# A nanobody against a DUF5626 family protein

A glutamine lying between two tryptophans marked the site on the target, a DUF5626 family protein. The starting nanobody covered the tryptophans mainly with CDR2 and ran CDR3 along the glutamine and the neighbouring backbone.

Target sequence: MNYTTGSTMYLPYGSYTRKVTGTSIAVSMGFTAKTYVSKNTANTKITSATNPWGQAWLGSLDTPTLSRPSKKSAKVTSQFTNNVASTTVWVKGTIVENHKLVTTYFL

Starting nanobody: QVQLQESGGGLVQAGGSLRLSCAASGHITDDYIFGWFRQAPGKEREFVGAILLLVDKTSYADSVKDRFTISRDNAKNTVYLEMNNLKPEDTAVYYCAAATIGAFSVMRPERYKYWGQGTQVTVSS

Folding the sequences together gives this model.
């Protein structure tokens, strides 16, 4: 599995806005997540994902797009292209253990 | 809506150091990239380095790597280019440029919307 585990952020009860970002030598990408954490863990979720962005340091990126793999995760994806190859790159935020927002990425 | 002003250029002996400043006015947000470029007489404009404010990531051209450092002042809208161990081939007009985040590489001058007027750096042997 070729991905990196980035930051882990503590989430208090209630709603907050968090930035989810990943950076490599070639690409930086991110988005804004609004999180809601409930004592009833079934209600804990990412309520919105907005403002996808991407910056190529080497090569180029297609317009980044957001997706929601689950109610507790959000992902920004883009296509990275250089002189050799084109590959899918992504940054994902996932709520785990009710109080942790874990960033993972493949950049 | 963004204006850039470089300062700090001048004449310096080879092996010396110089710090350039790029003062930005207007509405600067964390999603801005600042790039440094240089142009010697008879040559095309050359990428020197860039900083993305949102994540404080920097990138440099190979020719200046380990000698040049880009930083910013958190209290000011100012980006710096610290140049150490200067060589005669570093002689050029240095330009600061700015744009918001985009899909194209930071090395491409065409992606930058705002440009300063330039400051001359001359490195004597």
């Amino acid at each position: 599995m070729n991905y990196t585990t980035g930051s882990t952020m503590y989430l208090p009860y209630g709603s907050y806005t968090r930035k989810v970002t990943g950076t490599s030598i070639a690409v930086s990408m991110g988005f804004t997540a609004k999180t809601y954490v409930s004592k009833n863990t079934a209600n804990t979720k990412i309520t919105s994902a907005t403002n996808p962005w991407g910056q190529a340091w080497l090569g180029s990126l297609d317009t980044p797009t957001l997706s929601r793999p689950s109610k507790k995760s959000a992902k920004v994806t883009s296509q990275f292209t250089n002189n050799v190859a084109s590959t899918t790159v992504w940054v994902k935020g996932t709520i785990v253990e009710n109080h942790k927002l874990v960033t993972t990425y493949f950049l | 809506q963004v204006q850039l002003q470089e300062s700090g250029g001048g004449l310096v002996q080879a092996g010396g150091s110089l710090r350039l400043s790029c003062a930005a006015s207007g509405h600067i947000t964390d999603d801005y990239i600042f790039g440094w470029f240089r142009q010697a007489p008879g040559k095309e404009r050359e990428f020197v380095g860039a900083i993305l404010l949102l994540v404080d990531k920097t990138s440099y051209a190979d020719s200046v790597k380990d000698r040049f450092t880009i930083s910013r002042d958190n209290a000011k809208n100012t980006v710096y280019l610290e140049m150490n161990n200067l060589k005669p081939e570093d002689t050029a007009v240095y330009y600061c440029a700015a744009a918001t985040i985009g899909a194209f590489s930071v090395m491409r001058p065409e992606r930058y919307k705002y440009w300063g007027q330039g400051t001359q750096v001359t490195v004597s042997s």

All structures and binding outcomes here were computed, not measured. Numbering is sequential along each chain and follows no antibody scheme. Each mutant was made from and compared with the current lead, initially the starting nanobody.

## Asp30→Thr/Leu54→His

Asp30 in CDR1 grazed target Lys19, while Leu54 in CDR2 rested against target Lys19 and Trp53. The double mutant underperformed in silico. The model could not place it reliably, and the effects of the two mutations could not be separated.

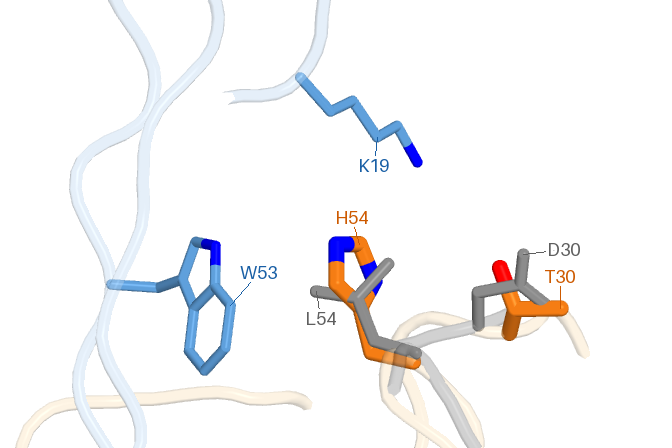
Asp30→Thr/Leu54→His near target Lys19 and Trp53, with old side chains gray, new ones orange and target residues blue. Dashes in these pictures mark polar contacts in a single prediction; the description keeps to bonds found in a majority of the models.

## Asp30→Gly

Binder Asp30, at the edge of target Lys19, was next changed alone. Predicted affinity was lower, and no dependable pose emerged. Glycine may have cost a favorable charge pairing or made CDR1 too flexible.

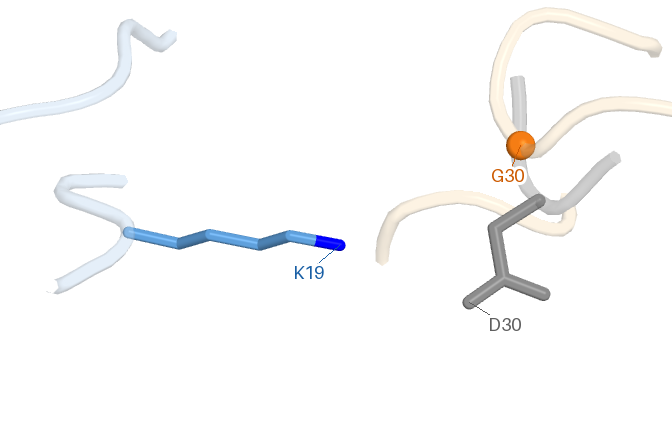
Asp30→Gly beside target Lys19.

## Lys57→Met

Lys57 in CDR2 lay against target Thr23 and Trp57 and hydrogen-bonded to the backbone of target Ser24. Methionine scored below the current lead, and its placement was uncertain. It offers a similar nonpolar stem without the amine, suggesting that lysine's charged tip mattered.

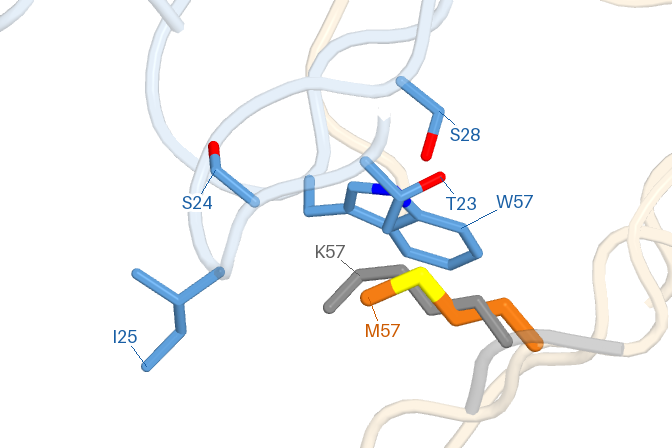
Lys57→Met among target Thr23, Ser24 and Trp57.

## Met107→Thr

Met107 in CDR3 only brushed target Trp57 and Leu58. Threonine left predicted binding about the same and was not kept. It still grazed target Trp57, as expected of a peripheral position.

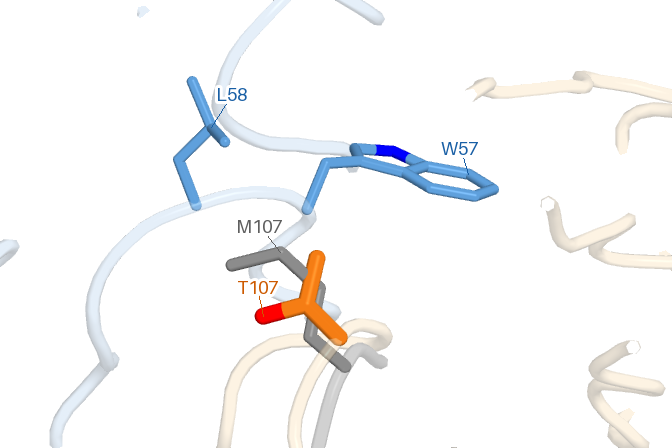
Met107→Thr near target Trp57 and Leu58.

## Ile101→Val

Ile101 in CDR3 sat against target Trp53, Gly54 and Gln55. The valine mutant outperformed the starting design in silico and became the current lead. Valine still packed against target Trp53 and Gln55, and binder Gly102 gained a backbone hydrogen bond to target Gly54. Trimming a methyl group probably let the two backbones approach.

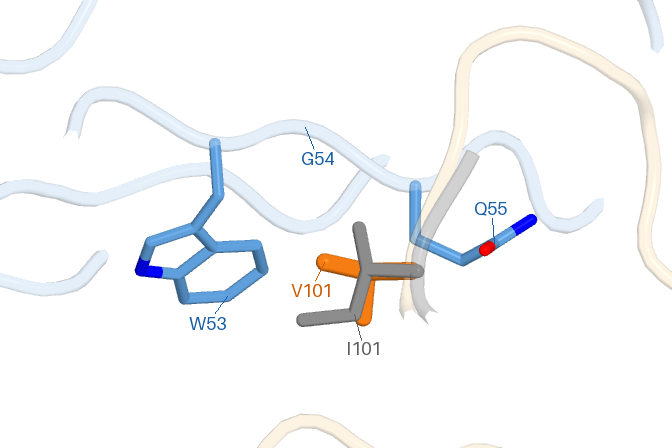
Ile101→Val against target Trp53, Gly54 and Gln55.

## Gly102→Arg/Ser105→Ala

The backbone of binder Gly102 hydrogen-bonded to target Gly54 and Gln55, and binder Ser105 bonded to the target backbone at Trp57 and Gly59. This mutant was far less likely to bind, by the model, and had no reliable pose. Arginine may have crowded the loop, and alanine lacks serine's hydroxyl, but neither mutation was tested alone.

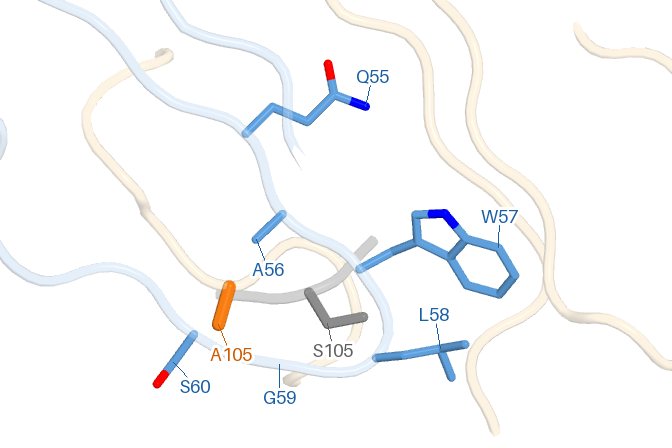
Ser105→Ala beside the target stretch from Gln55 to Ser60.

## Val106→Thr

Val106 in CDR3 contacted target Gln55 and Trp57 and paired its backbone with target Ala56. Threonine was predicted to impair binding. It kept the side-chain contacts but lost the backbone bond. Binder Val101 also left target Trp53, and binder Gly102 lost its bond to target Gly54, although binder Leu52 reached target Gln55. Exchanging a methyl for a hydroxyl near the tryptophan apparently shifted the loop.

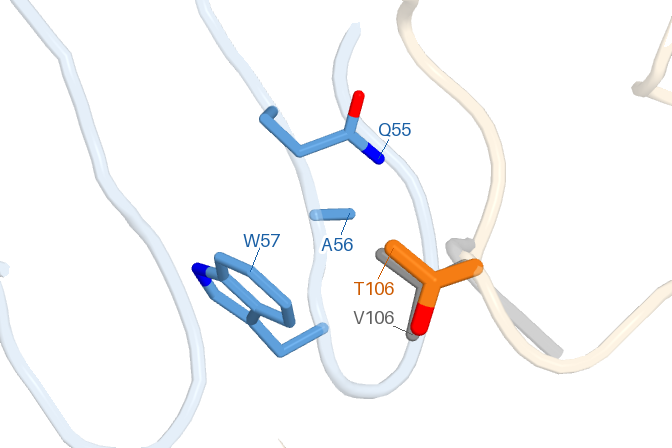
Val106→Thr with target Gln55, Ala56 and Trp57.

## Val55→Thr/Gly102→Ser

Val55 in CDR2 leaned on target Thr21 and Trp53, while binder Gly102 bonded to target Gly54 and Gln55. The mutant scored far below the current lead and could not be placed with confidence. Both mutants that replaced Gly102 fared very poorly, hinting at little room for a side chain, though added polarity beside target Trp53 could also explain this result.

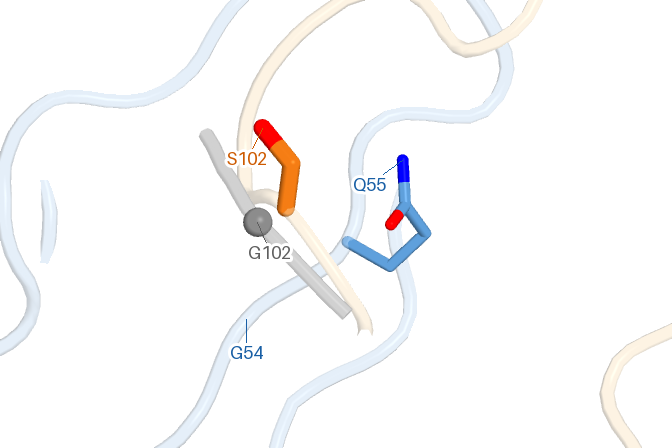
Gly102→Ser near target Gly54 and Gln55, with the mutant laid onto the earlier design's pose.

## Ala103→Thr/Phe104→Gln

Both CDR3 residues had bonded through their backbones, Ala103 to target Leu61 and Phe104 to target Gln55. Predicted affinity was higher, and the pair was carried forward. Those bonds persisted and Thr103 added packing against target Leu61, though binder Gly102 lost its bond to target Gly54. The gain could have come from that packing or from replacing an aromatic ring with no evident partner.

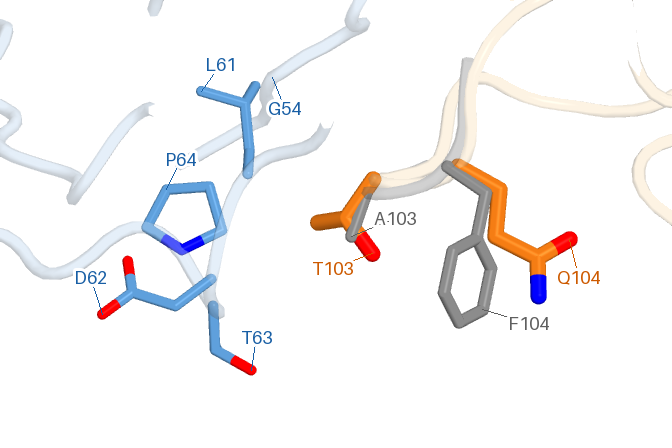
Ala103→Thr/Phe104→Gln with target Gly54 and Leu61 through Pro64.

## Leu54→Arg

Binder Leu54 spanned target Lys19 and Trp53. With arginine, the design underperformed in silico. Only the tryptophan contact remained, plausibly because the new positive charge repelled the target lysine.

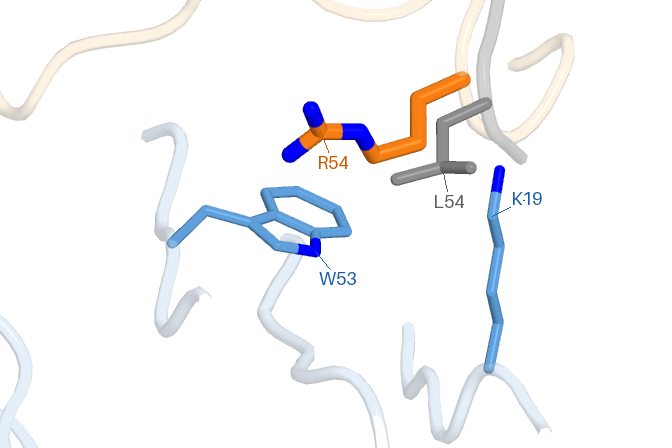
Leu54→Arg beside target Lys19 and Trp53.

## Val101→Asn

Binder Val101 nestled against target Trp53 and Gln55. Asparagine made predicted affinity much lower. It merely skimmed the tryptophan, and binder Gly102 lost its bond to target Gln55. A nonpolar side chain here seemed to anchor the loop.

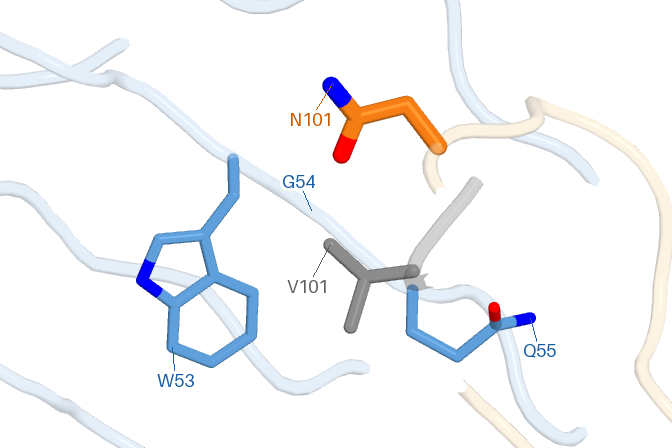
Val101→Asn with target Trp53, Gly54 and Gln55.

## Lys57→Glu/Ser105→Gly

Binder Lys57 and Ser105 hydrogen-bonded to the target backbone at Ser24 and Trp57, respectively. Replacing both was predicted to impair binding severely. Glu57 still lay against target Thr23 and Trp57, but both bonds vanished, as did that between binder Val106 and target Ala56. Gly105 scarcely reached target Ala56 and Gly59. Losing side-chain hydrogen-bond donors was a likely cause, with each mutation's share unknown.

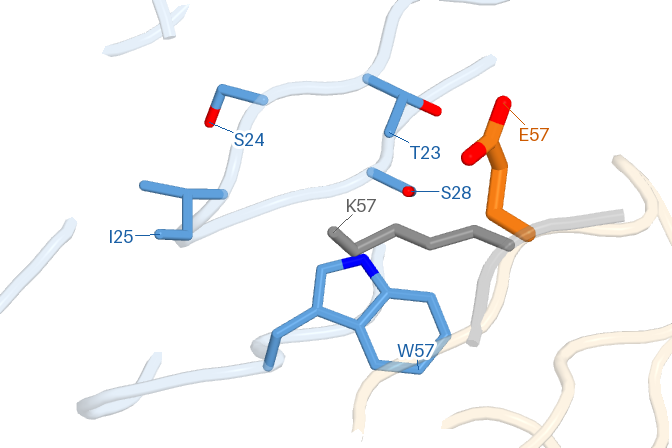
Lys57→Glu among target Thr23, Ser24 and Trp57.

## Ile33→Val

Ile33 in CDR1 pressed against target Gln55. The valine mutant scored above the current lead and replaced it. The contact survived, and the backbone bond between binder Gly102 and target Gly54 returned. The smaller side chain may have given CDR3 room to settle.

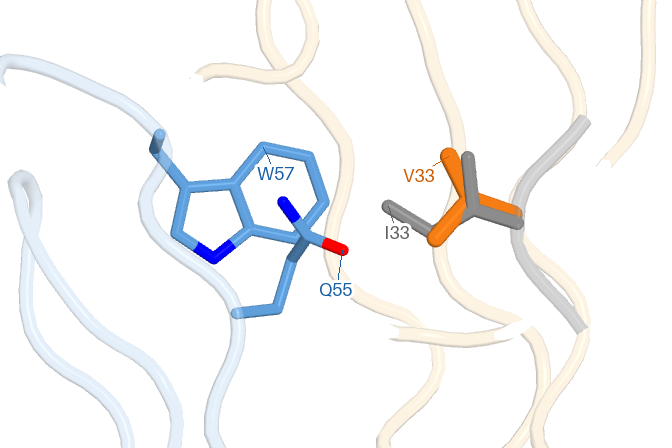
Ile33→Val near target Gln55 and Trp57.

## Leu52→Tyr

Leu52 in CDR2 bridged target Trp53 and Trp57. Tyrosine underperformed in silico by a wide margin. It touched both rings, but binder Gly102 lost its bond to target Gly54, suggesting that the added bulk disturbed the fit.

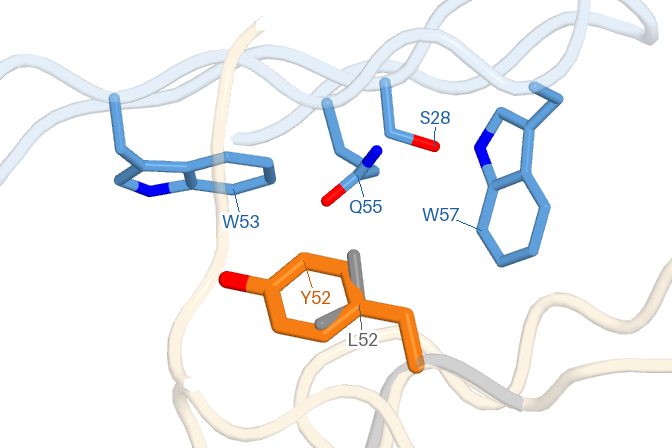
Leu52→Tyr with target Ser28, Trp53, Gln55 and Trp57.

## Val33→Tyr

Binder Val33 rested on target Gln55. By the model, the tyrosine mutant was much less likely to bind. It kept that contact, and binder Leu52 also reached the glutamine, so the contacts did not explain the drop. The order of valine, isoleucine and tyrosine suggested a preference for small size.

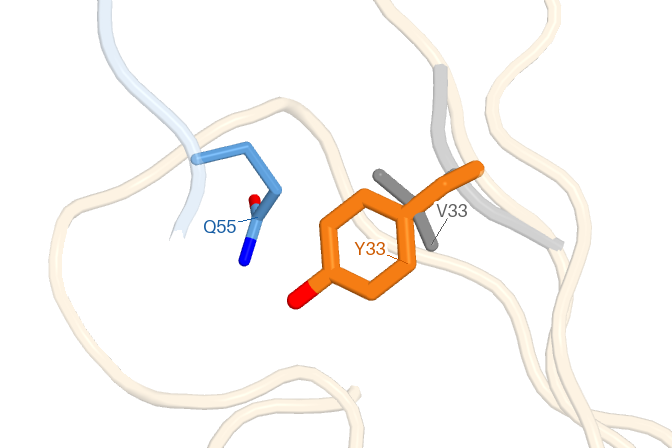
Val33→Tyr beside target Gln55.

## Leu52→Gln

Binder Leu52, against target Trp53 and Trp57, was exchanged for a polar residue of similar size. The mutant scored below the current lead. Glutamine kept both contacts and hydrogen-bonded to target Ser28, while binder Gly102 lost its bond to target Gly54. The new bond probably did not repay the cost of burying an amide.

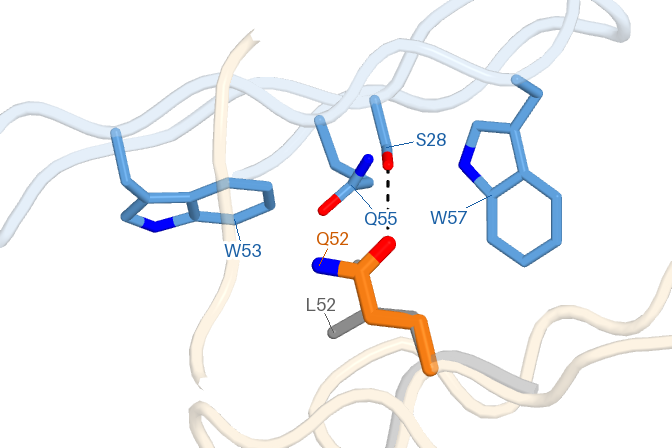
Leu52→Gln with target Ser28, Trp53, Gln55 and Trp57.

## Leu52→Ile/Val101→Asp

Binder Leu52 touched both target tryptophans, and binder Val101 touched target Trp53 and Gln55. Predicted affinity was far lower, with no trustworthy pose. A charge at position 101 was a plausible cause, given the asparagine result, but isoleucine's different branching may have contributed.

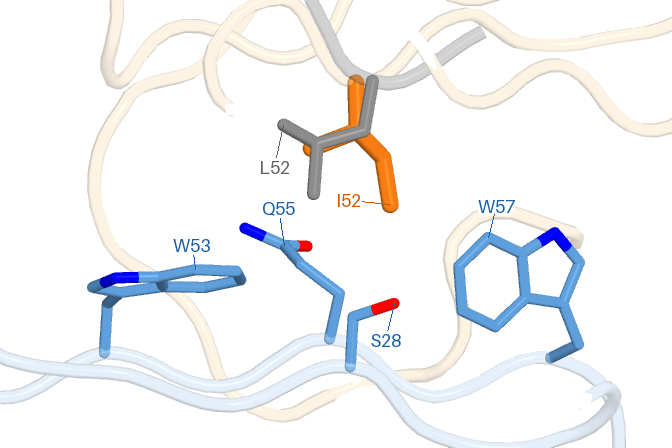
Leu52→Ile with target Ser28, Trp53, Gln55 and Trp57.

## Ile33→Val/Ile101→Val/Ala103→Thr/Phe104→Gln

The best design overall carried these four mutations and scored far above the starting nanobody.

Final sequence: QVQLQESGGGLVQAGGSLRLSCAASGHITDDYVFGWFRQAPGKEREFVGAILLLVDKTSYADSVKDRFTISRDNAKNTVYLEMNNLKPEDTAVYYCAAATVGTQSVMRPERYKYWGQGTQVTVSS

Its interface was modelled with confidence and included a salt bridge between binder Asp30 and target Lys19.

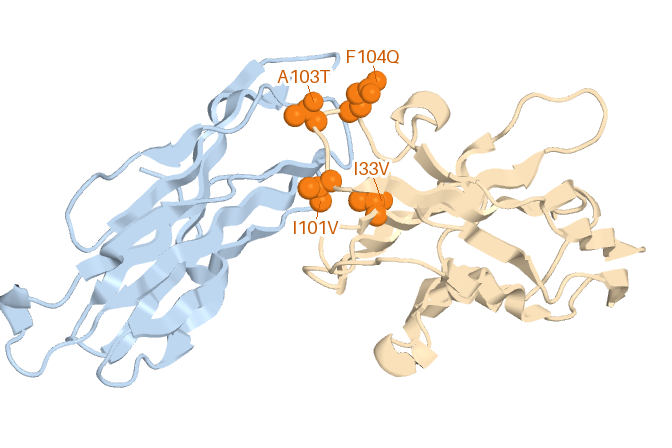
The final complex, with the target pale blue, the binder pale orange and side chains that differ from the start as orange spheres.

## What this target wants from a binder

The predictions favored a CDR3 lying close along the target backbone from Gly54 to Leu61. That meant compact valines at binder positions 33, 101 and 106 around target Gln55, together with the Thr103/Gln104 pair. Binder Gly102 and Ser105 looked worth preserving, though they were changed only in double mutants. The bond from binder Gly102 to target Gly54 often accompanied better predictions, but one gain came despite its loss.

In CDR2, the predictions favored aliphatic side chains over the target tryptophans: Leu52, Leu54 and, less certainly, Val55. At the rim, they favored binder Lys57 bonding to the target backbone and binder Asp30 facing target Lys19. The changes to avoid, by the model, were bulky aromatics at binder positions 33 and 52, polar groups at 52, 101 and 106, and a positive charge at 54.